# Nanobody design review: a ketosteroid isomerase-related protein

The target is a ketosteroid isomerase-related protein from Actinomycetes.

Target sequence: MLDHVNARPGDIDGATTTDEVRSALERYHDAVNRHDLDAVVAAFTDDGLIDCTPPPDGERYEGAAGVRALFRQLFDSDERTFETEELIVAGDRAVVRWRHHWVDAAGRPGHVRGVDVLRVRHGRIAEKLSYVKG

Starting nanobody, numbered sequentially along the chain: QVQLVESGGGLVQPGGSLRLSCAASGSVFGIYRMGWYRQAPGEQRESVASMFLSGRAKYADSVKGRFTISRDNAKNTVALQMNSLKPEDTAVYYCHAVQIIGDSLSDYWGQGTQVTVSS

Every structure and binding outcome here comes from computation, and none is measured.

## The Trp102 and Arg80 surface

The first mutant changes binder phenylalanine 29 to valine and isoleucine 100 to glutamate. Phe29, in CDR1, rests on target Trp102, while Ile100, in CDR3, lies against target Leu74, Ser77, Asp78 and Arg80. Predicted affinity falls sharply, and the starting design remains the incumbent. No reliable pose emerges. A carboxylate beside target Asp78 may be costly, but the edits cannot be separated.

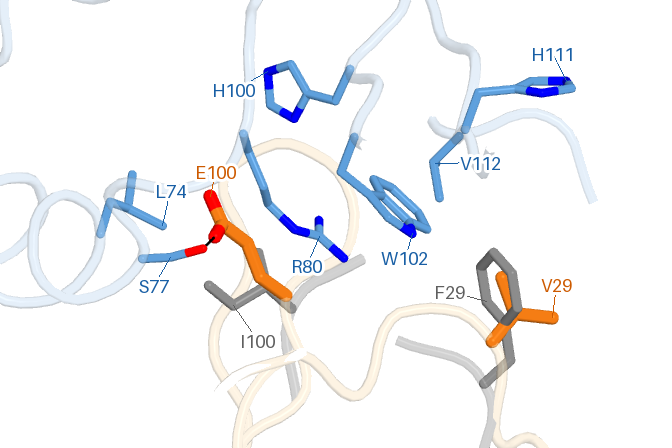
Isoleucine 100 to glutamate and phenylalanine 29 to valine near target Leu74, Arg80 and Trp102, with old side chains gray, new ones orange and target residues blue. Throughout, dashed lines are the polar contacts of just the one model drawn; the text counts only contacts that most of the models share.

The next mutant changes phenylalanine 52 to isoleucine, leucine 53 to glycine and glycine 102 to asparagine. In CDR2, Phe52 touches target Ser77 and Glu79, and Leu53 meets target Trp102, Asp104 and the Ala105 backbone. In CDR3, the Gly102 backbone hydrogen-bonds to target Arg80. Predicted affinity is far lower. The pose is uncertain, perhaps because of lost CDR2 packing or reduced CDR3 flexibility.

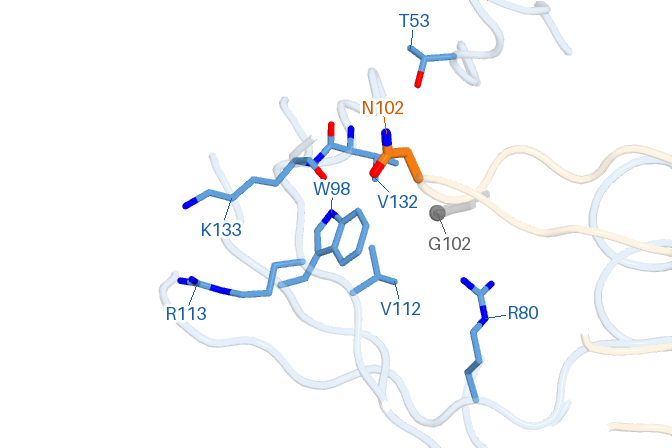
Glycine 102 to asparagine, overlaid on the incumbent's pose near target Arg80 and Trp98.

## The Glu79 loop and its neighbors

Serine 54 to arginine is paired with serine 104 to tyrosine. Binder Ser54 hydrogen-bonds to target Glu79 through backbone and side chain, while Ser104 only grazes target Cys52, Thr53 and Pro54. Predicted affinity falls. Arg54 keeps the backbone bond, and Tyr104 lies against target Cys52, Pro54 and Glu59, but binder Phe29 leaves target Trp102. Losing that contact and the Ser54 hydroxyl bond may outweigh the new packing.

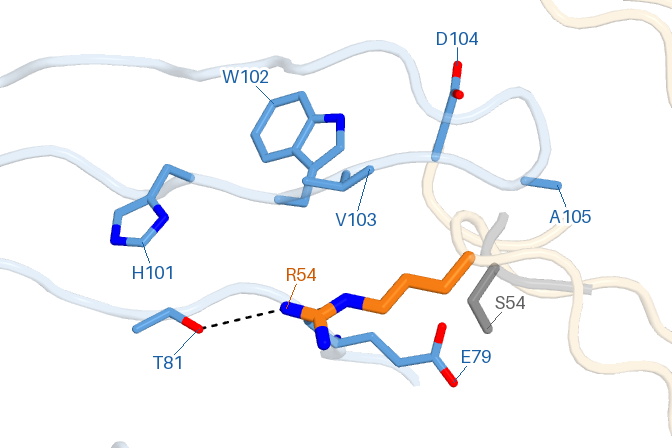
Serine 54 to arginine beside target Glu79 and Trp102.

Another mutant combines leucine 53 to tyrosine, serine 54 to phenylalanine and aspartate 103 to glutamate. Binder Leu53 and Ser54 engage target Trp102 and Glu79, respectively, and Asp103 forms a salt bridge with target Lys128. Predicted affinity falls steeply. With no dependable pose, crowding by the new rings is only a guess.

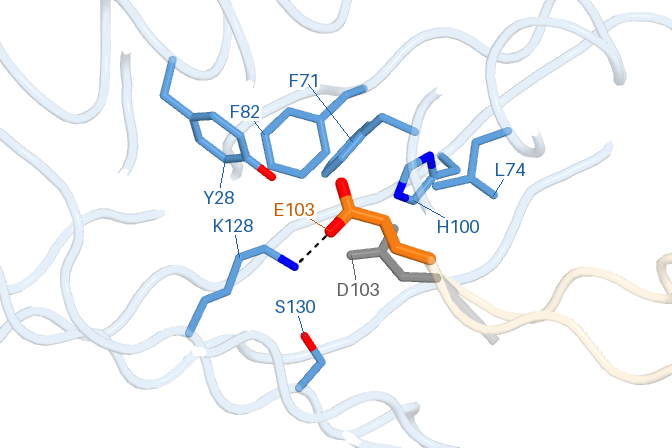
Aspartate 103 to glutamate, with target Leu74 and Lys128.

Phenylalanine 52 to isoleucine and glycine 102 to asparagine return, now with leucine 105 to threonine. The original residues contact target Ser77 and Glu79, Arg80, and the helical Gln73 and Leu74, respectively. Predicted affinity is again much lower, and the binder cannot be placed reliably. Suspicion falls on the repeated edits, though neither is isolated.

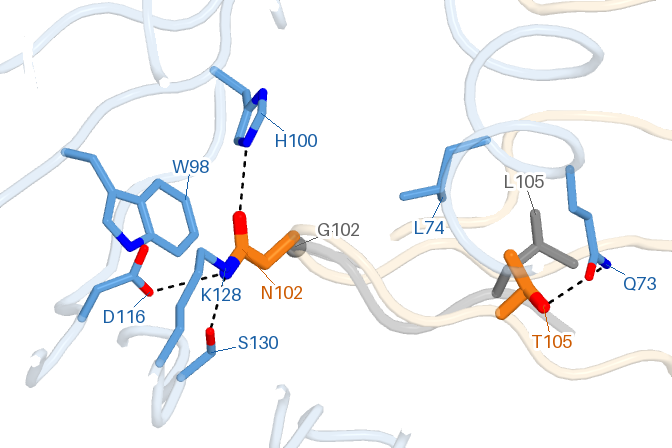
Glycine 102 to asparagine and leucine 105 to threonine, with target Gln73, Leu74 and Trp98.

## The helix ending at Ser77

Leucine 53 to isoleucine comes with valine 98 to arginine. Binder Leu53 touches target Trp102 and Asp104, and Val98, in CDR3, touches target Ser77. Predicted affinity rises, and this mutant becomes the incumbent. Ile53 gives up target Trp102 but keeps Asp104 and the backbone bond to Ala105. Arg98 adds a salt bridge to target Asp76 and a hydrogen bond to the Gln73 backbone. That reach plausibly helps, although the isoleucine may also contribute.

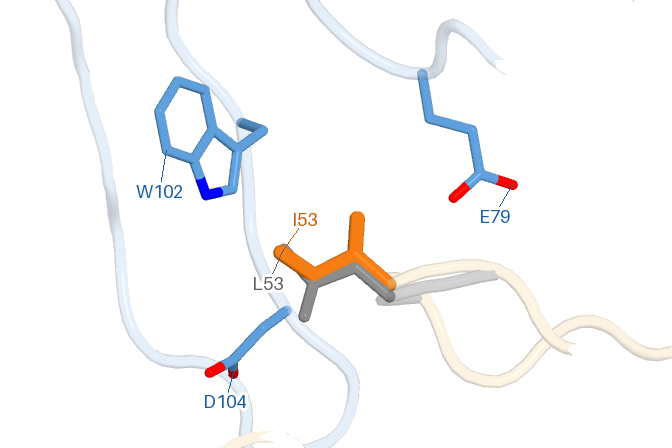
Leucine 53 to isoleucine among target Glu79, Trp102 and Asp104.

The following mutant changes tyrosine 32 to arginine, isoleucine 100 to phenylalanine and serine 104 to alanine. Binder Tyr32 lies on target Arg80 and Trp102, Ile100 on the helix end, and Ser104 on target Pro54. Predicted affinity is lower. Phe100 keeps the old contacts, and Ala104 gains a backbone bond to target Thr53. Arg32 pairs with target Asp78 but sits close to Arg80. That repulsion may matter, as may the broken salt bridge from binder Arg33 to target Asp76.

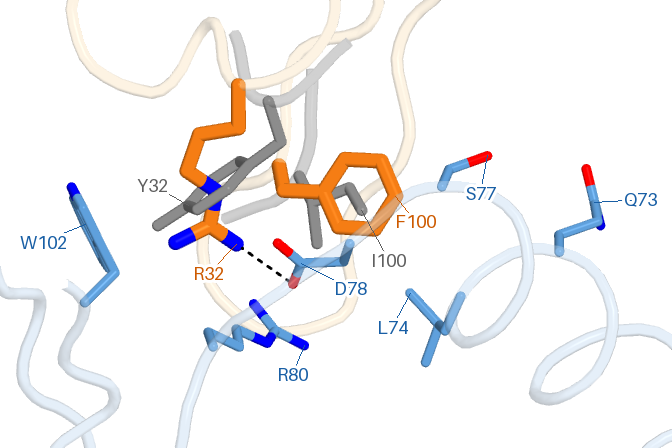
Isoleucine 100 to phenylalanine and tyrosine 32 to arginine around target Leu74, Asp78 and Arg80.

Isoleucine 100 to lysine alone replaces the side chain covering target Leu74, Ser77 and Asp78. Predicted affinity falls sharply. No trustworthy pose results, but a charge probably suits this packing role poorly, especially near target Arg80.

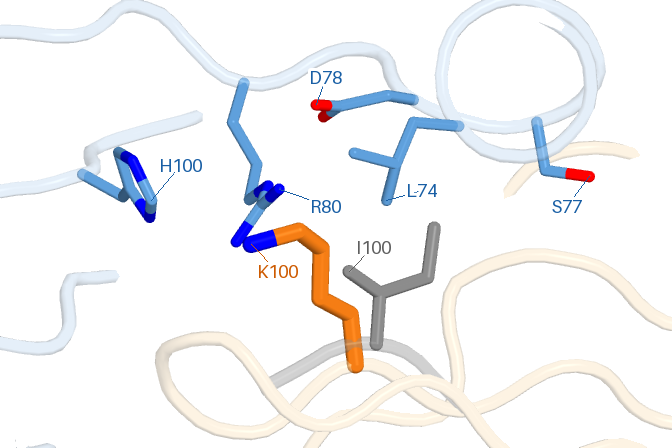
Isoleucine 100 to lysine, overlaid on the incumbent's pose beside target Leu74, Asp78 and Arg80.

Tyrosine 32 to asparagine, arginine 33 to leucine and arginine 98 to lysine come together. Binder Tyr32 touches target Arg80 and Trp102, and both binder arginines pair with target Asp76. Predicted affinity is about the same, so the incumbent stays. Asn32 and Leu33 hardly reach the target, and Lys98 keeps only target Ser77. The contacts do not explain why these losses cost so little.

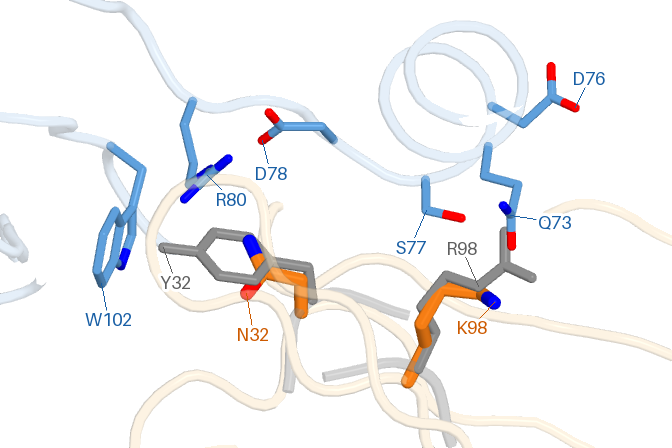
Tyrosine 32 to asparagine and arginine 98 to lysine near target Asp76, Ser77 and Arg80.

## The CDR3 tip, between Arg80 and Lys128

One mutant changes arginine 56 to tyrosine, aspartate 103 to methionine and serine 104 to tyrosine. Binder Arg56 and Asp103 form salt bridges with target Glu79 and Lys128, respectively, and Ser104 touches target Pro54. Predicted affinity is far lower. The pose is unresolved, and removal of both charge pairs is a likely cause.

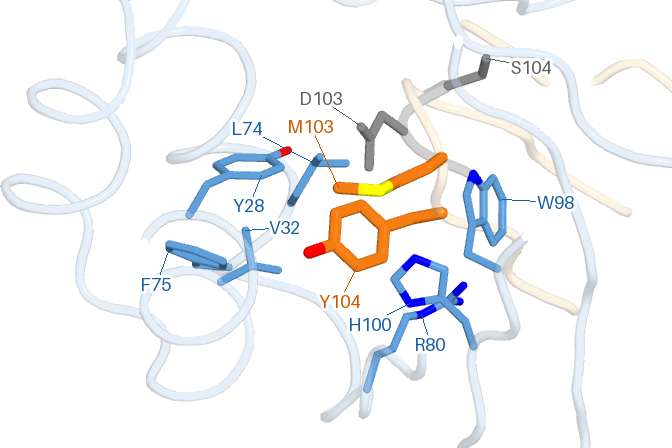
Aspartate 103 to methionine and serine 104 to tyrosine, with target Leu74, Arg80 and Trp98.

Glycine 102 to leucine adds a side chain where the binder backbone bonds to target Arg80. A large fall in predicted affinity follows, without a credible pose. The loop may need glycine's flexibility, and leucine offers no polar bonds in compensation.

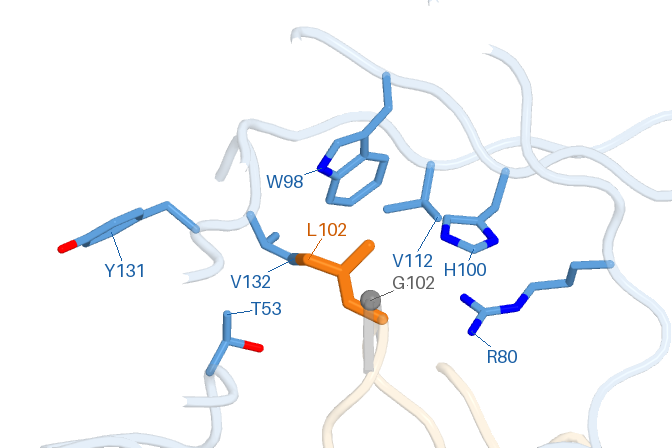
Glycine 102 to leucine, with target Arg80, Trp98 and His100.

Phenylalanine 29 to aspartate accompanies aspartate 103 to lysine. In the incumbent, Phe29 covers target Trp102 and Val112, while Asp103 touches target Leu74 and pairs with Lys128. Predicted affinity falls steeply. The pose is uncertain, but either a charge on the nonpolar patch or a lysine facing target Lys128 could be responsible.

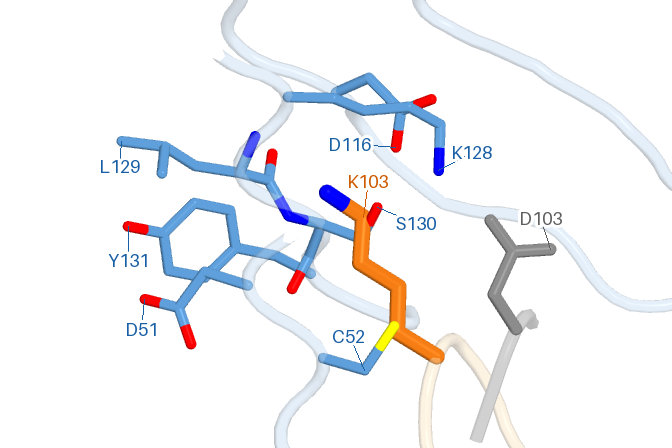
Aspartate 103 to lysine, overlaid on the incumbent's pose near target Asp116 and Lys128.

Isoleucine 100 to glutamine puts a neutral amide at the position touching target Leu74, Ser77 and Asp78. Predicted affinity is lower. Gln100 loses that packing and makes a backbone bond to target Arg80, while binder Gly102 loses its own. Together with the charged variants, this suggests a preference for a nonpolar side chain.

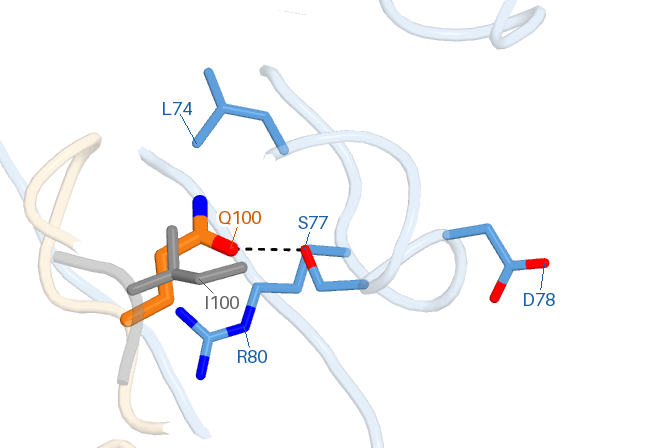
Isoleucine 100 to glutamine beside target Leu74, Ser77, Asp78 and Arg80.

## The strand face and the Pro54 loop

Tyrosine 32 to phenylalanine removes the hydroxyl from the binder ring lying on target Arg80 and Trp102. Predicted affinity rises, making this the incumbent. Phe32 keeps both contacts, while binder Asp103 leaves target Leu74. The contacts offer no clear explanation, though the hydroxyl may have been costly to shield from water.

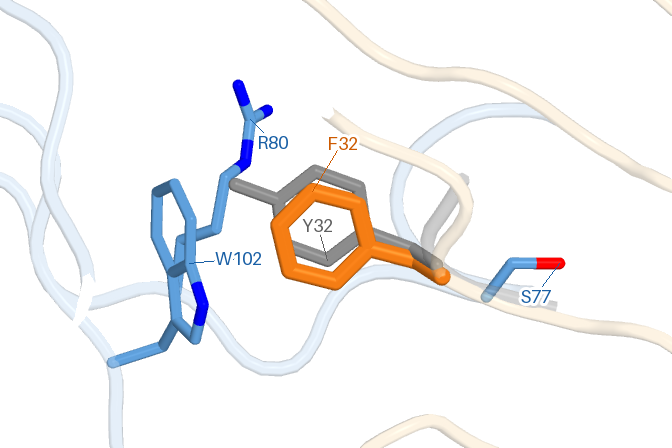
Tyrosine 32 to phenylalanine against target Arg80 and Trp102.

The next mutant changes phenylalanine 29 to isoleucine, arginine 98 to valine and serine 104 to histidine. Binder Phe29 touches target Trp102 and Val112, Arg98 bonds to target Gln73, Asp76 and Ser77, and Ser104 bonds to the target Thr53 backbone. Predicted affinity is higher, and all three edits carry forward. Ile29 holds the same patch, and His104 rests on target Pro54 and hydrogen-bonds to Glu59. Val98 keeps only target Ser77, and the salt bridges to Asp76 vanish. The histidine may compensate, as may new packing of binder Asn73 on target Asp104 and binder Ile101 on target Val112.

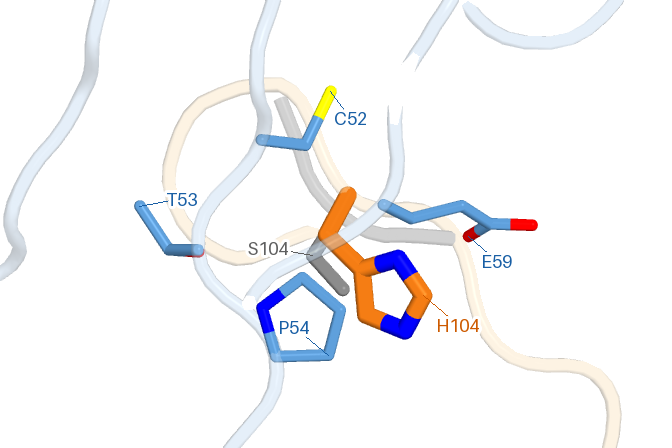
Serine 104 to histidine beside target Thr53, Pro54 and Glu59.

Isoleucine 29 to valine shortens the binder side chain on target Trp102 and Val112. Predicted affinity is essentially unchanged, and the incumbent keeps isoleucine. Val29 retains only target Trp102, suggesting that its reach to Val112 matters little.

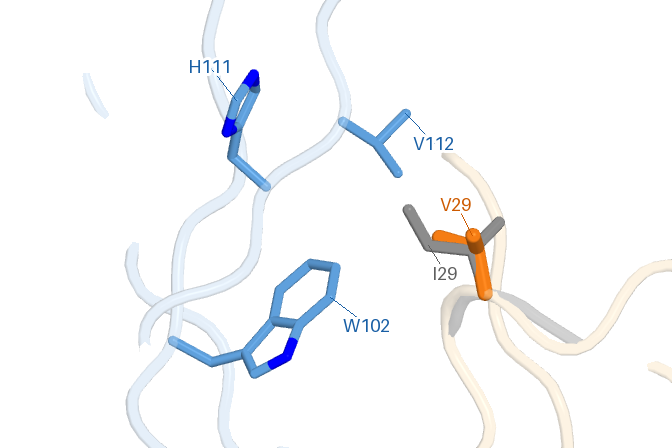
Isoleucine 29 to valine near target Trp102 and Val112.

Glycine 102 to arginine revisits the position whose backbone bonds to target Arg80. Predicted affinity falls. Arg102 keeps that bond, touches target Thr53, Phe82 and Trp98, hydrogen-bonds to His100 and pairs with Asp116, but also approaches target Lys128. Its polar partners may explain why it fares better than leucine, while repulsion or loop strain could leave it behind glycine.

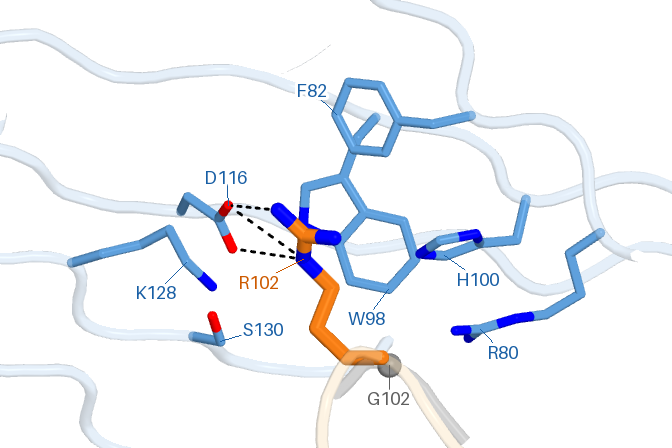
Glycine 102 to arginine among target Trp98, His100, Asp116 and Lys128.

## The whole interface

The best design carries phenylalanine 29 to isoleucine, tyrosine 32 to phenylalanine, leucine 53 to isoleucine and serine 104 to histidine, with position 98 back at valine. Its interface is confidently modelled, and its predicted affinity is far higher than the starting design's.

Final sequence: QVQLVESGGGLVQPGGSLRLSCAASGSVIGIFRMGWYRQAPGEQRESVASMFISGRAKYADSVKGRFTISRDNAKNTVALQMNSLKPEDTAVYYCHAVQIIGDHLSDYWGQGTQVTVSS

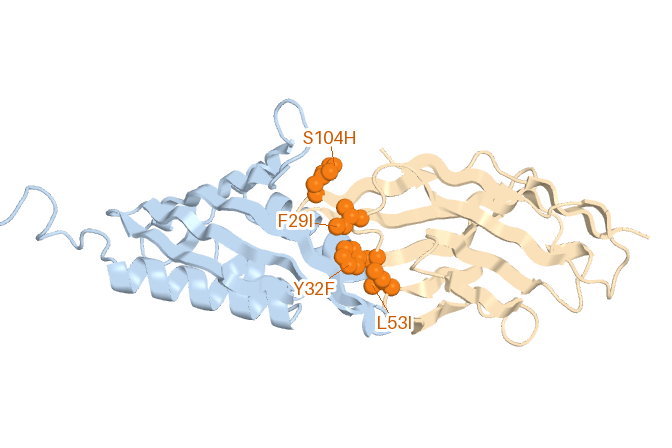
The final complex, with the target pale blue, the binder pale orange and side chains that differ from the start as orange spheres.

The predictions favor nonpolar isoleucine at binder position 100 against the target helix, glycine at 102 beside target Arg80, and phenylalanine over tyrosine at 32. Single edits support each preference. At binder position 29, either isoleucine or valine suits target Trp102.

Less certainly, because the evidence comes from combined edits, they favor binder Phe52, Ile53, Ser54 and Arg56 around target Glu79, supplying packing, a hydroxyl and a positive charge. They likewise favor acidic Asp103 facing target Lys128 and hydrogen-bonding His104 facing target Glu59. Salt bridges to target Asp76 appear dispensable. The predictions disfavor charged or polar residues at binder position 100, bulky ones at 102, and combinations that disrupt the bonds to target Glu79 or Lys128.